Side-chain changes in a minibinder for an Lrp/AsnC family regulator

The target is a bacterial Lrp/AsnC family transcriptional regulator.

Target sequence: MARSKVGPLFKGSMSMQKGIIHGLVFIQTWGESTELLRILKHNRHVISIFHIMGRHSYLVDVNFDNKDQLEEWIGLMKALKLASGVPTVIAIQSNKVIDVFKQKEDFTLENYTALKGGNHMFMMIDNPHDDEALIAALAKYPEVHTILHVQGEHSFIVEVLTDDYDRYRDMLKGLKRLESVWRIETQEVISVPKYRNHVLDESGKLVKPQQDIRELYVL

Starting binder sequence: SEDYEPSDDELAEAERRGLSEEDFQAFLLSAGFVVEDGEDFYIGVLMFELDIELKTNPEARRKYMN

This is the structural model for those sequences.
């Protein structure tokens, strides 16, 4: 198969469940906070938490039952500075996932922790026109694990796992040659406190199993 | 769907703050906060009070709920 699996796997993913609002939310903070991480980790709508290097502190993968829940949660996160003793959230940038064009089925916690010397990155791409050209180009790169079409600050959020910076730089050069690509911003992942509903310690070992997403909505 | 049983002291604190237990549980379910211990309970209470503030104060709502 020359392209990644977009059909049945795409429709069978957790983000494809009926009534689910899937969000990718960037949170900028005044530094690291165990309290903020606890608030994020102990929330059944928060599926994954990525600690990132750069302007933002965290990228949070969330699923909510409806748009109102997501907006209320964002409002709560923005208002954290009103709560005494909770770290100040500087800014939140939210992106609603509207389509998934690649999501590797074999990307698991085991595969992630076994990628020694490799790098885990998210690319935020502003691509106002010709989505098909960008998607086709991205799909050719084995380093590209997830391609998300989003509505928000960016057009696409792309997950990359690589152990070869030269190939990564060549990929970026190729993508920037596309006339439709206006901007690419890259954020490197430092650690993953929660991954696909599993809470992890600093070494990447499972601390406590989380219930699957279906149980979150059947209460 | 884990059930945390708050201590008598924690329940007394919630009552002192004037929090409806029914509304608090509905908030935790909707917002998704999981209370596994006393620190989670305290954080849950603070988050619920923020939710109340955002819903009852027009200035806070305009500032934080765009």
């Amino acid at each position: 198969m020359a392209r990644s699996k977009v059909g049945p796997l795409f429709k069978g993913s957790m983000s494809m469940q009926k009534g689910i609002i899937h969000g990718l939310v960037f949170i900028q903070t005044w530094g690291e906070s165990t309290e903020l991480l606890r608030i994020l980790k102990h929330n059944r709508h928060v599926i994954s938490i990525f600690h990132i290097m750069g302007r933002h502190s965290y990228l949070v993968d969330v699923n909510f039952d409806n748009k109102d829940q997501l907006e209320e949660w964002i409002g709560l996160m923005k208002a954290l500075k009103l709560a005494s003793g909770v770290p100040t959230v500087i800014a939140i940038q939210s992106n609603k996932v509207i389509d998934v064009f690649k999501q590797k089925e074999d990307f698991t916690l085991e595969n992630y922790t076994a990628l020694k010397g490799g790098n885990h990155m998210f690319m935020m791409i502003d691509n106002p026109h010709d989505d098909e050209a960008l998607i086709a180009a991205l799909a050719k790169y084995p380093e590209v694990h997830t391609i998300l079409h989003v509505q928000g600050e960016h057009s696409f959020i792309v997950e990359v796992l690589t152990d070869d910076y030269d190939r990564y730089r060549d990929m970026l050069k190729g993508l920037k040659r596309l006339e439709s690509v206006w901007r690419i911003e890259t954020q490197e992942v430092i650690s993953v406190p929660k991954y696909r509903n599993h809470v992890l310690d600093e070494s990447g070992k499972l601390v406590k199993p989380q219930q699957d997403i279906r149980e979150l909505y059947v209460l | 769907s884990e059930d945390y049983e708050p201590s008598d002291d924690e329940l007394a604190e919630a009552e002192r703050r004037g929090l409806s237990e029914e509304d608090f549980q509905a908030f935790l379910l909707s917002a998704g906060f999981v209370v596994e211990d006393g620190e989670d309970f305290y954080i849950g209470v603070l988050m619920f009070e923020l939710d109340i503030e955002l819903k009852t104060n027009p200035e806070a709502r305009r500032k934080y709920m765009n």

All structures and binding effects described here are computed predictions, not measurements.

Q: Does the L50T mutant of the binder hold the target more tightly or more loosely than the starting design?

A: Far more loosely, the prediction says. In binder helix 3, L50 rests against target L76, A79, L80 and L82. With the smaller, more polar threonine, no reliable bound arrangement emerges, which suggests that this sequence depends on leucine's hydrophobic contact. The starting design remains the current lead.

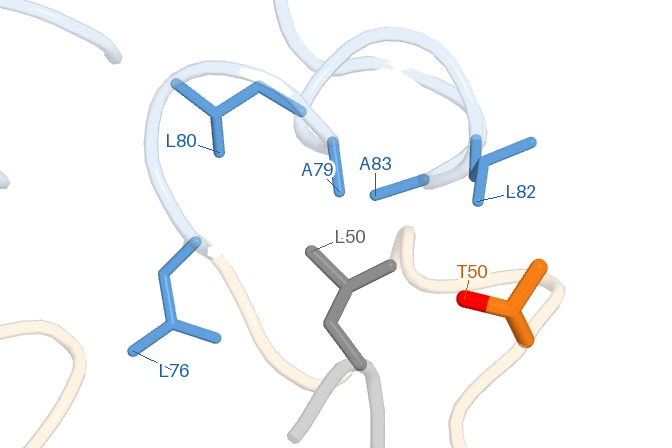
Binder L50T overlaid on the starting pose near target L76, A79, L80 and L82, with the old side chain gray, the new one orange and target residues blue. Here and below, any dashes link polar atoms that lie close in one sampled model; only those that persist from model to model count as bonds in the text.

Q: How would you rate I43L as a change to the binder?

A: Beneficial to predicted binding, and this mutant becomes the current lead. In helix 3, isoleucine meets target R38 and I39; leucine keeps both and also reaches E35. Moving the branch farther from the backbone may suit both the helix and this surface. Other contacts rearrange too: binder F33 gains target H42 and binder L46 gains target A83, while binder L28 loses its backbone hydrogen bond to target R44.

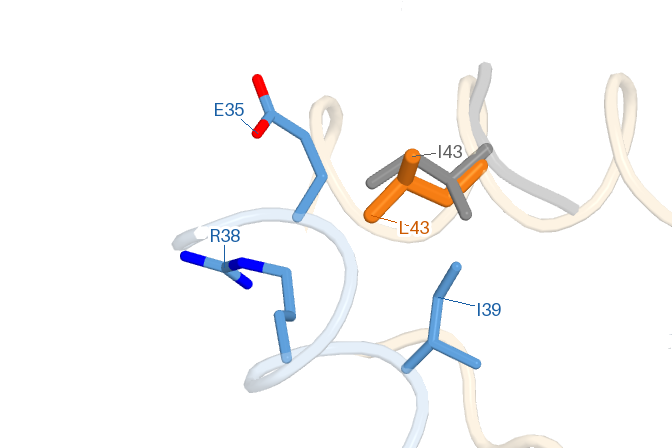
Binder I43L beside target E35, R38 and I39.

Q: Would L43E be preferred over the current lead for engaging the target?

A: No, the lead is predicted to bind far better. Leucine's contacts with target E35, R38 and I39 give way to a complex that cannot be modelled with confidence. Glutamate could in principle pair with target R38, but its charge probably sits poorly beside acidic E35 and hydrophobic I39.

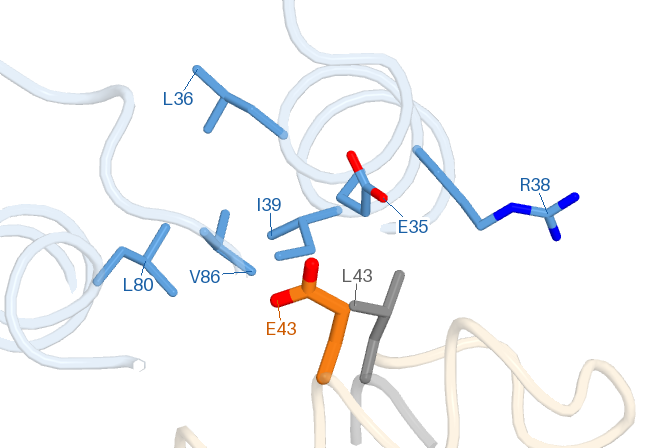
Binder L43E overlaid on the lead's pose, near target E35, R38 and I39.

Q: What does M47L do to the binder's recognition of the target?

A: Predicted recognition looks essentially the same, so the lead keeps methionine. From helix 3, M47 touches target I39 and L76, whereas leucine reaches only I39. Binder L54 picks up the contact with target L76, which may offset the loss.

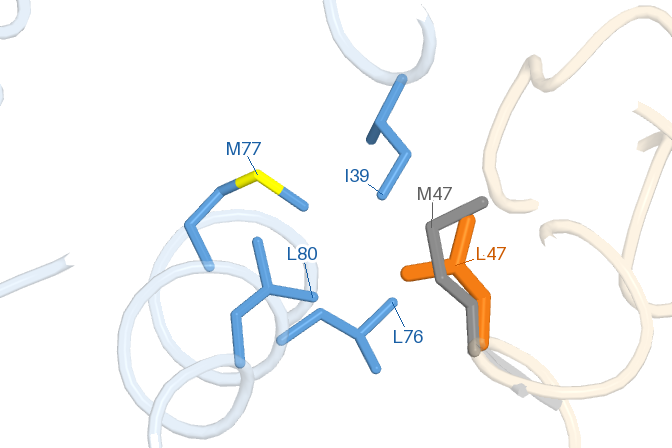
Binder M47L among target I39, L76, M77 and L80.

Q: Is binding preserved in the V34I mutant?

A: Yes, essentially preserved in the prediction, and the lead is unchanged. Both residues make the same backbone-to-backbone hydrogen bond from this binder loop to target H42. Isoleucine adds packing against target H42 and R44 without a clear benefit, suggesting that the backbone bond matters more than the extra bulk.

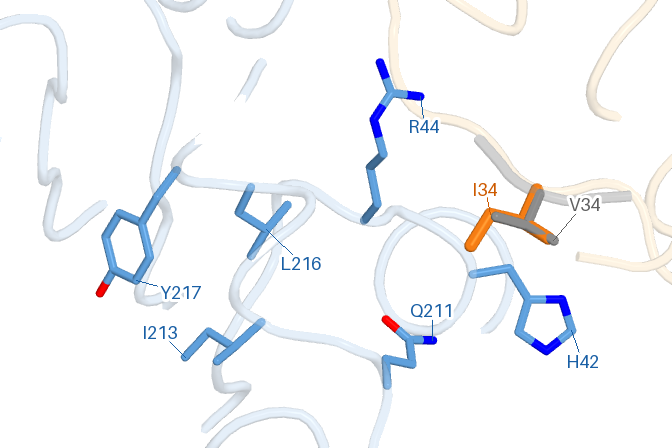
Binder V34I with nearby target residues, including H42 and R44.

Q: Does Y64L make binding tighter or looser?

A: Neither; it is expected to bind about as well, and the lead retains tyrosine. In binder helix 4, Y64 lies across target K78, A79, K81 and L82. Leucine keeps only A79 and L82, so the ring's contacts with the two lysines seem to contribute little.

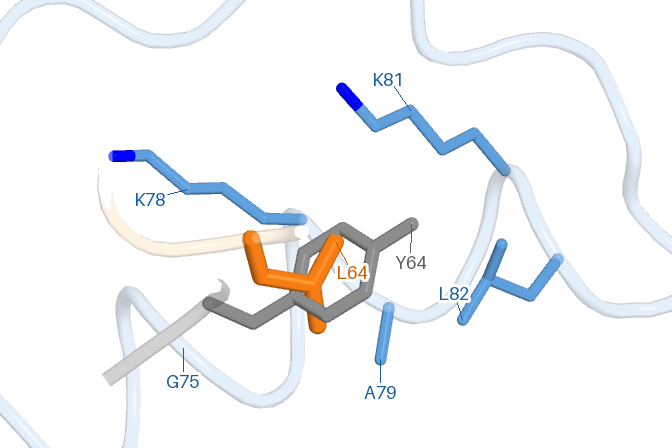
Binder Y64L beside target K78, A79, K81 and L82.

Q: How does M65E rate as a modification?

A: Neutral for predicted binding, so it is not carried forward. Binder M65, in helix 4, leans on target E72, while glutamate gives up that contact and only grazes target K78. The methionine's packing appears dispensable.

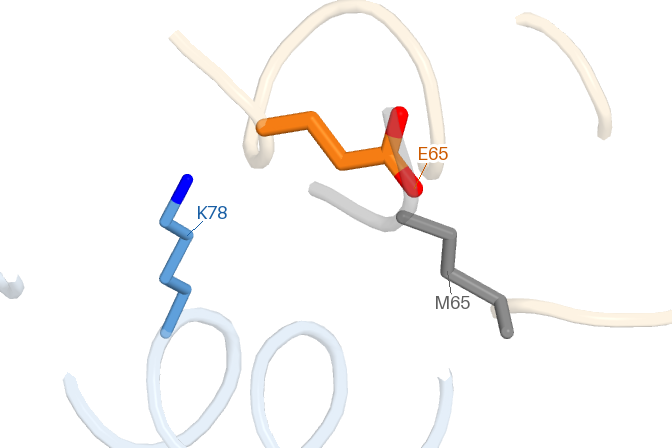
Binder M65E near target K78, with the old binder overlaid on the new pose.

Q: Would F27L be a better choice than the current lead?

A: No, the lead is computed to bind much better. F27 in binder helix 2 presses against target L76, and the leucine mutant has no dependable docked position. Leucine is still hydrophobic, so the ring's size and flat shape probably matter, either for reaching the target or for supporting the binder's fold.

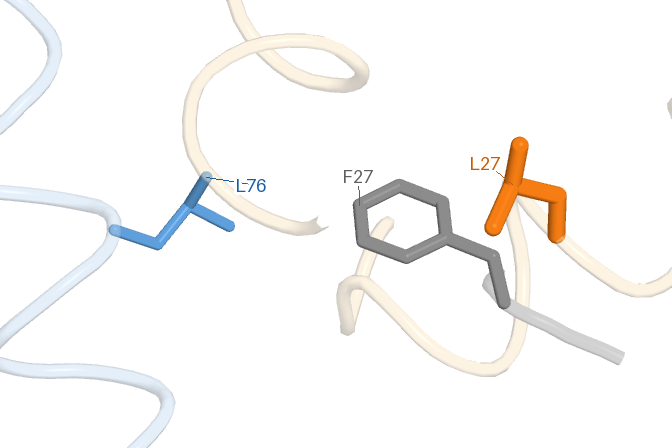
Binder F27L overlaid on the lead's pose, next to target L76.

Q: How does G32N affect recognition of the target?

A: Predicted recognition suffers badly, and the lead keeps glycine. Binder G32, in a loop, hydrogen bonds backbone to backbone with target R44. Asparagine retains that bond, contacts target R44 and H45, and adds a hydrogen bond to H45. Elsewhere, binder S30 loses its backbone hydrogen bond to target Q69, and binder L46 and Y64 lose target A83 and L82, respectively. A side chain here may strain the loop at a cost that the new contacts cannot repay.

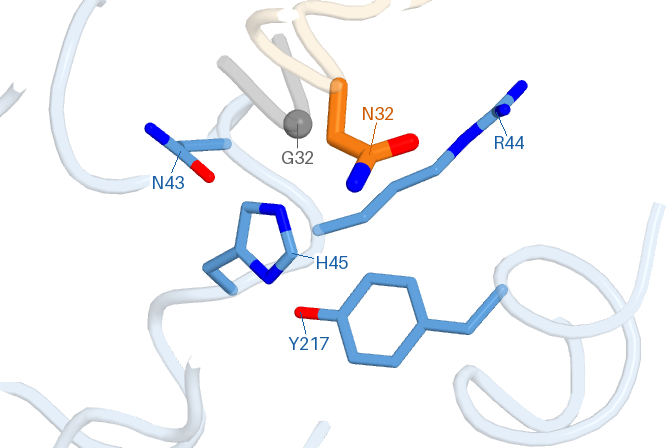
Binder G32N beside target N43, R44 and H45.

Q: Does the M65R mutant preserve binding?

A: No, predicted binding is greatly reduced, and the lead stands. Methionine contacts target E72, but with arginine the binder cannot be placed reliably. The contacts do not explain this: arginine might seem a natural partner for E72, and giving up methionine for glutamate makes little difference.

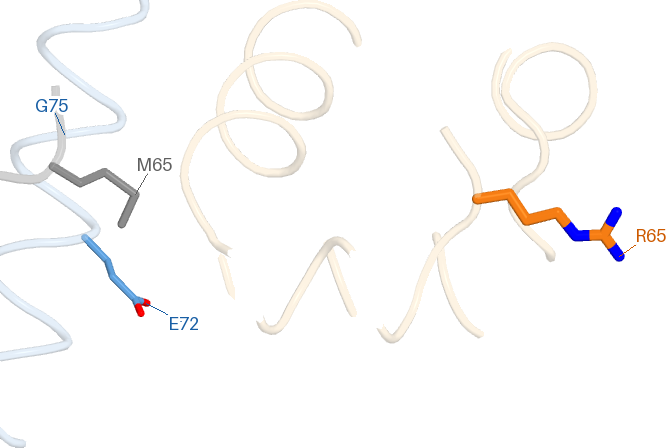
Binder M65R overlaid on the lead's pose, near target E72 and G75.

Q: Is the target held more tightly or more loosely with E36R?

A: Much more loosely in the model, so glutamate stays. In the lead, this binder loop residue only brushes target H42. Arginine finds no lasting partner, the binder shifts, and the bond from binder S30 to target Q69 disappears. E36 pairs with target K208 in the starting design, so reversing the charge may be unfavorable near that lysine.

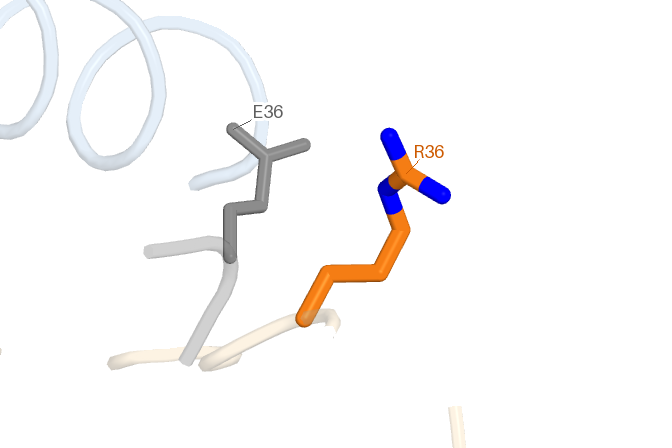
Binder E36R with the old binder overlaid on the new pose and no target residue close enough to draw.

Q: What is your assessment of D40H?

A: Very harmful to predicted binding, and the lead is unchanged. D40 in binder helix 3 forms a salt bridge with target R38, and both hydrogen bonds to and rests against target H42. The histidine mutant yields no trustworthy complex. A bulkier ring without the negative charge probably cannot serve those two partners.

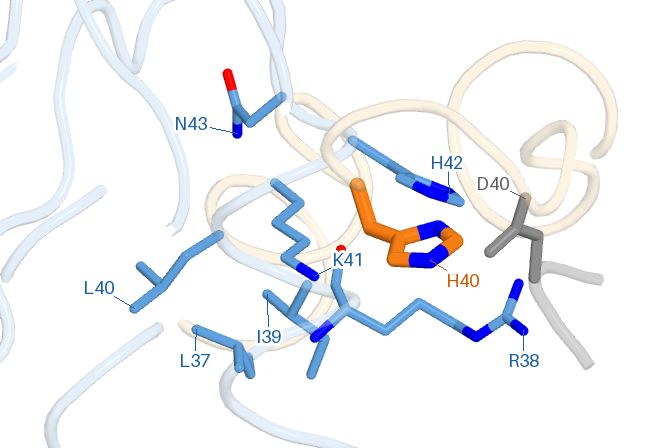
Binder D40H overlaid on the lead's pose, with target residues including R38 and H42.

Q: Would L50T, now made alongside I43L, be preferred over the current lead?

A: Yes, it is predicted to bind better, and it becomes the current lead. In this background, binder L50 touches only target L80, while threonine meets L76, A79 and L80. Binder M47 also regains target L80, although binder L46 and Y64 lose target A83 and L82. Only I43L separates this mutant from the first one, so the effect of threonine depends on binder position 43. Perhaps leucine there seats helix 3 so that a shorter side chain fits at 50.

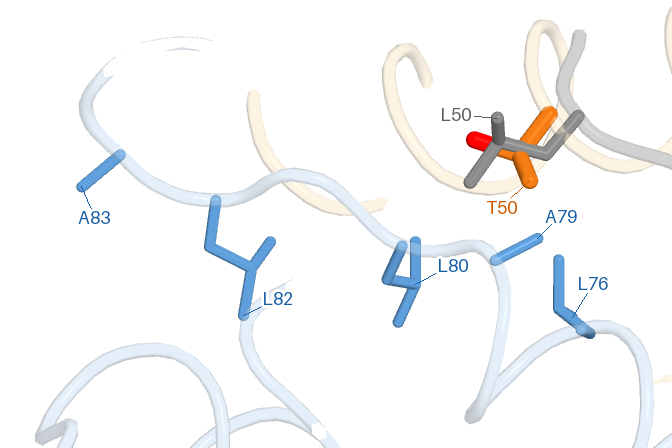
Binder L50T among target L76, A79, L80, L82 and A83.

Q: What happens to recognition with G32K?

A: It suffers severely in the prediction, and the lead stays as it is. Glycine supplies a backbone bond to target R44, whereas the lysine mutant has no convincing bound position. Repulsion from R44 could contribute, but neutral asparagine also fares poorly, so a need for glycine's small size or backbone freedom is the likelier reason.

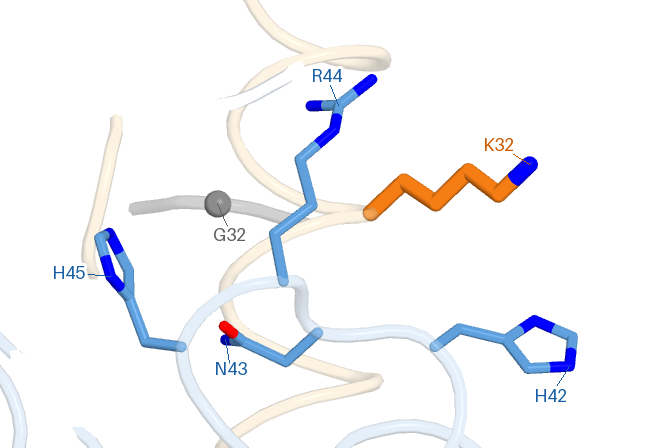
Binder G32K overlaid on the lead's pose, beside target H42, N43, R44 and H45.

Q: Is binding maintained with D37W?

A: No, computed binding falls sharply, so aspartate is kept. In the binder loop, D37 makes a salt bridge with target R38. Tryptophan lies against target Y217 instead, and the binder moves, with its F33 and D40 losing their packing against target H42. The aromatic contact seems a poor exchange for a charge pair that helps position the loop.

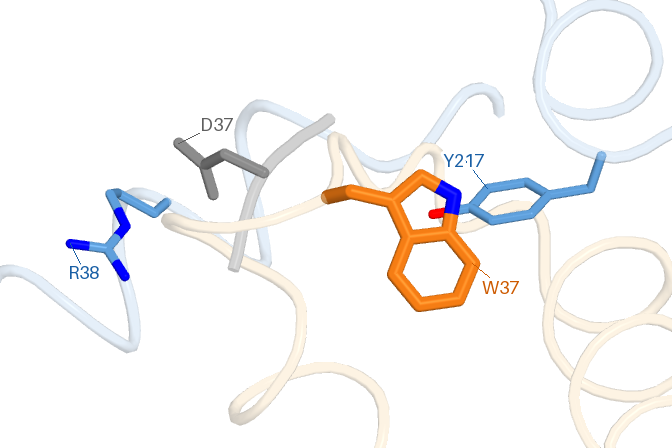
Binder D37W with target R38 and Y217.

Q: Does the A14L mutant bind more tightly or more loosely than the current lead?

A: More tightly, by prediction, and it becomes the current lead. Position 14 lies in binder helix 1, where neither alanine nor leucine keeps a contact with the target, so the contacts do not explain the gain. Better packing within the binder is one possibility.

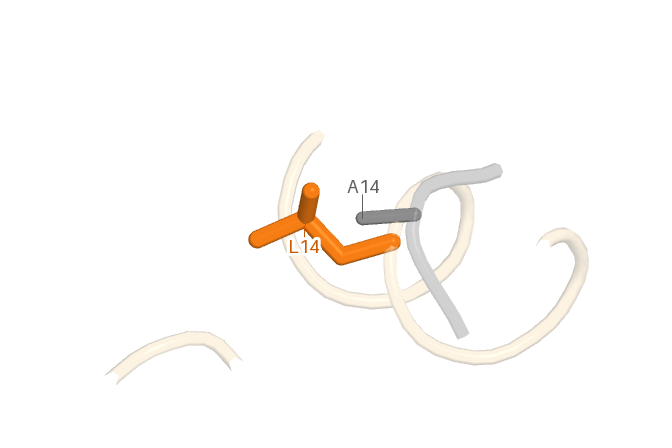
Binder A14L, with no target residue near enough to show.

Q: How would you rate G32N now that the lead also carries L50T and A14L?

A: Harmful to predicted binding, and it is not adopted. Asparagine again keeps the backbone bond to target R44, adds packing against R44 and H45, and hydrogen bonds to H45. Contact with target L76 passes from binder M47 to binder L54. The setback is milder than before, but still fits a loop that prefers glycine.

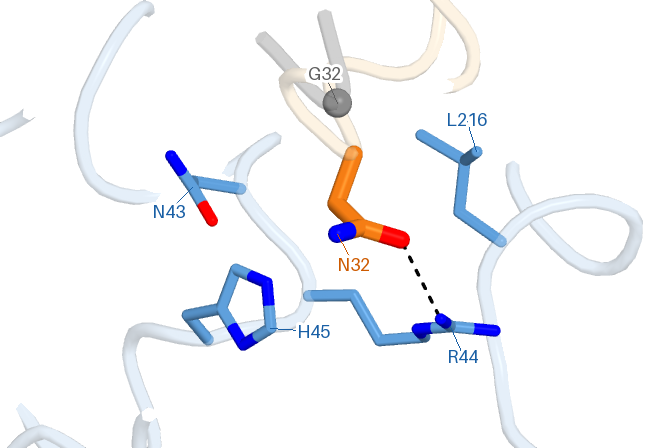
Binder G32N near target N43, R44, H45 and L216.

Q: Would M47Q be favored over the current lead for engaging the target?

A: No; neither is predicted to bind better, so methionine stays. Binder M47 contacts target I39, L76 and L80. Glutamine keeps I39 and L80, while binder Y64 gains target P87. Taken with M47L, this suggests that the position accepts different side chains of moderate size that still reach target I39.

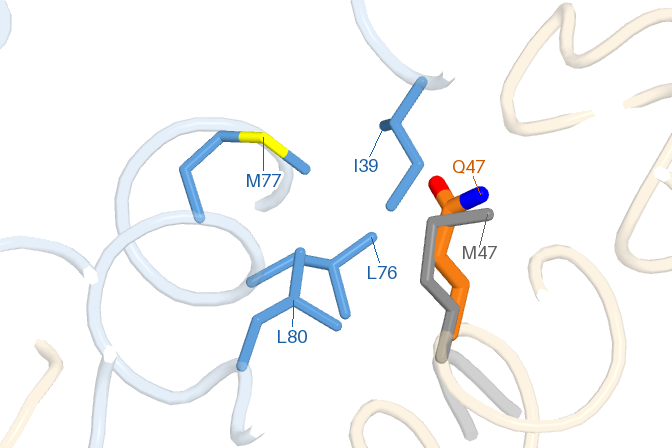
Binder M47Q among target I39, L76, M77 and L80.

The best design overall carries A14L, I43L and L50T. It is predicted to bind far better than the starting design, and its interface is modelled with confidence.

Final binder sequence: SEDYEPSDDELAELERRGLSEEDFQAFLLSAGFVVEDGEDFYLGVLMFETDIELKTNPEARRKYMN

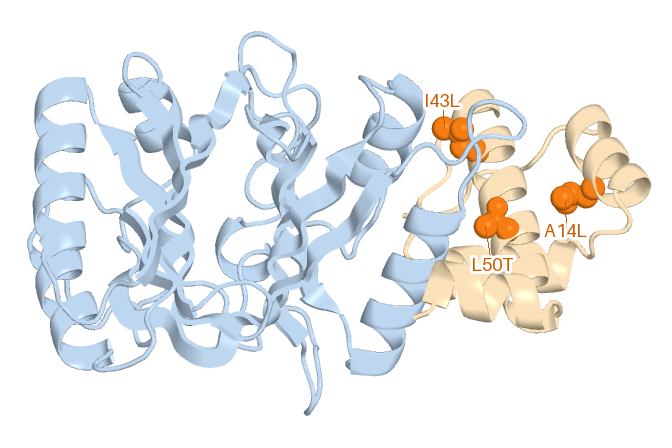
The whole final complex, with the target pale blue, the binder pale orange and the side chains changed by A14L, I43L and L50T as orange spheres.

For this target, the predictions favor a binder loop that lies backbone to backbone with target H42 and R44, using V34 and G32. Glycine is preferred at binder position 32, even over a residue that makes more contacts, while valine or isoleucine serves at 34. They also favor acidic side chains nearby: binder E36 pairs with target K208, binder D37, E39 and D40 pair with target R38, and D40 also hydrogen bonds to target H42.

Against the hydrophobic surface of target I39, L76, A79 and L80, the predictions favor phenylalanine at binder position 27 and leucine at 43, with threonine at 50 only when that leucine is present. Leucine is also favored at binder position 14, away from the interface. There is room in the binder for leucine or glutamine at 47, leucine at 64 and glutamate at 65. The predictions advise against replacing the acids at 36, 37 and 40 with bulky or positive residues, adding a side chain at 32, removing the ring at 27, or placing glutamate at 43 or arginine at 65.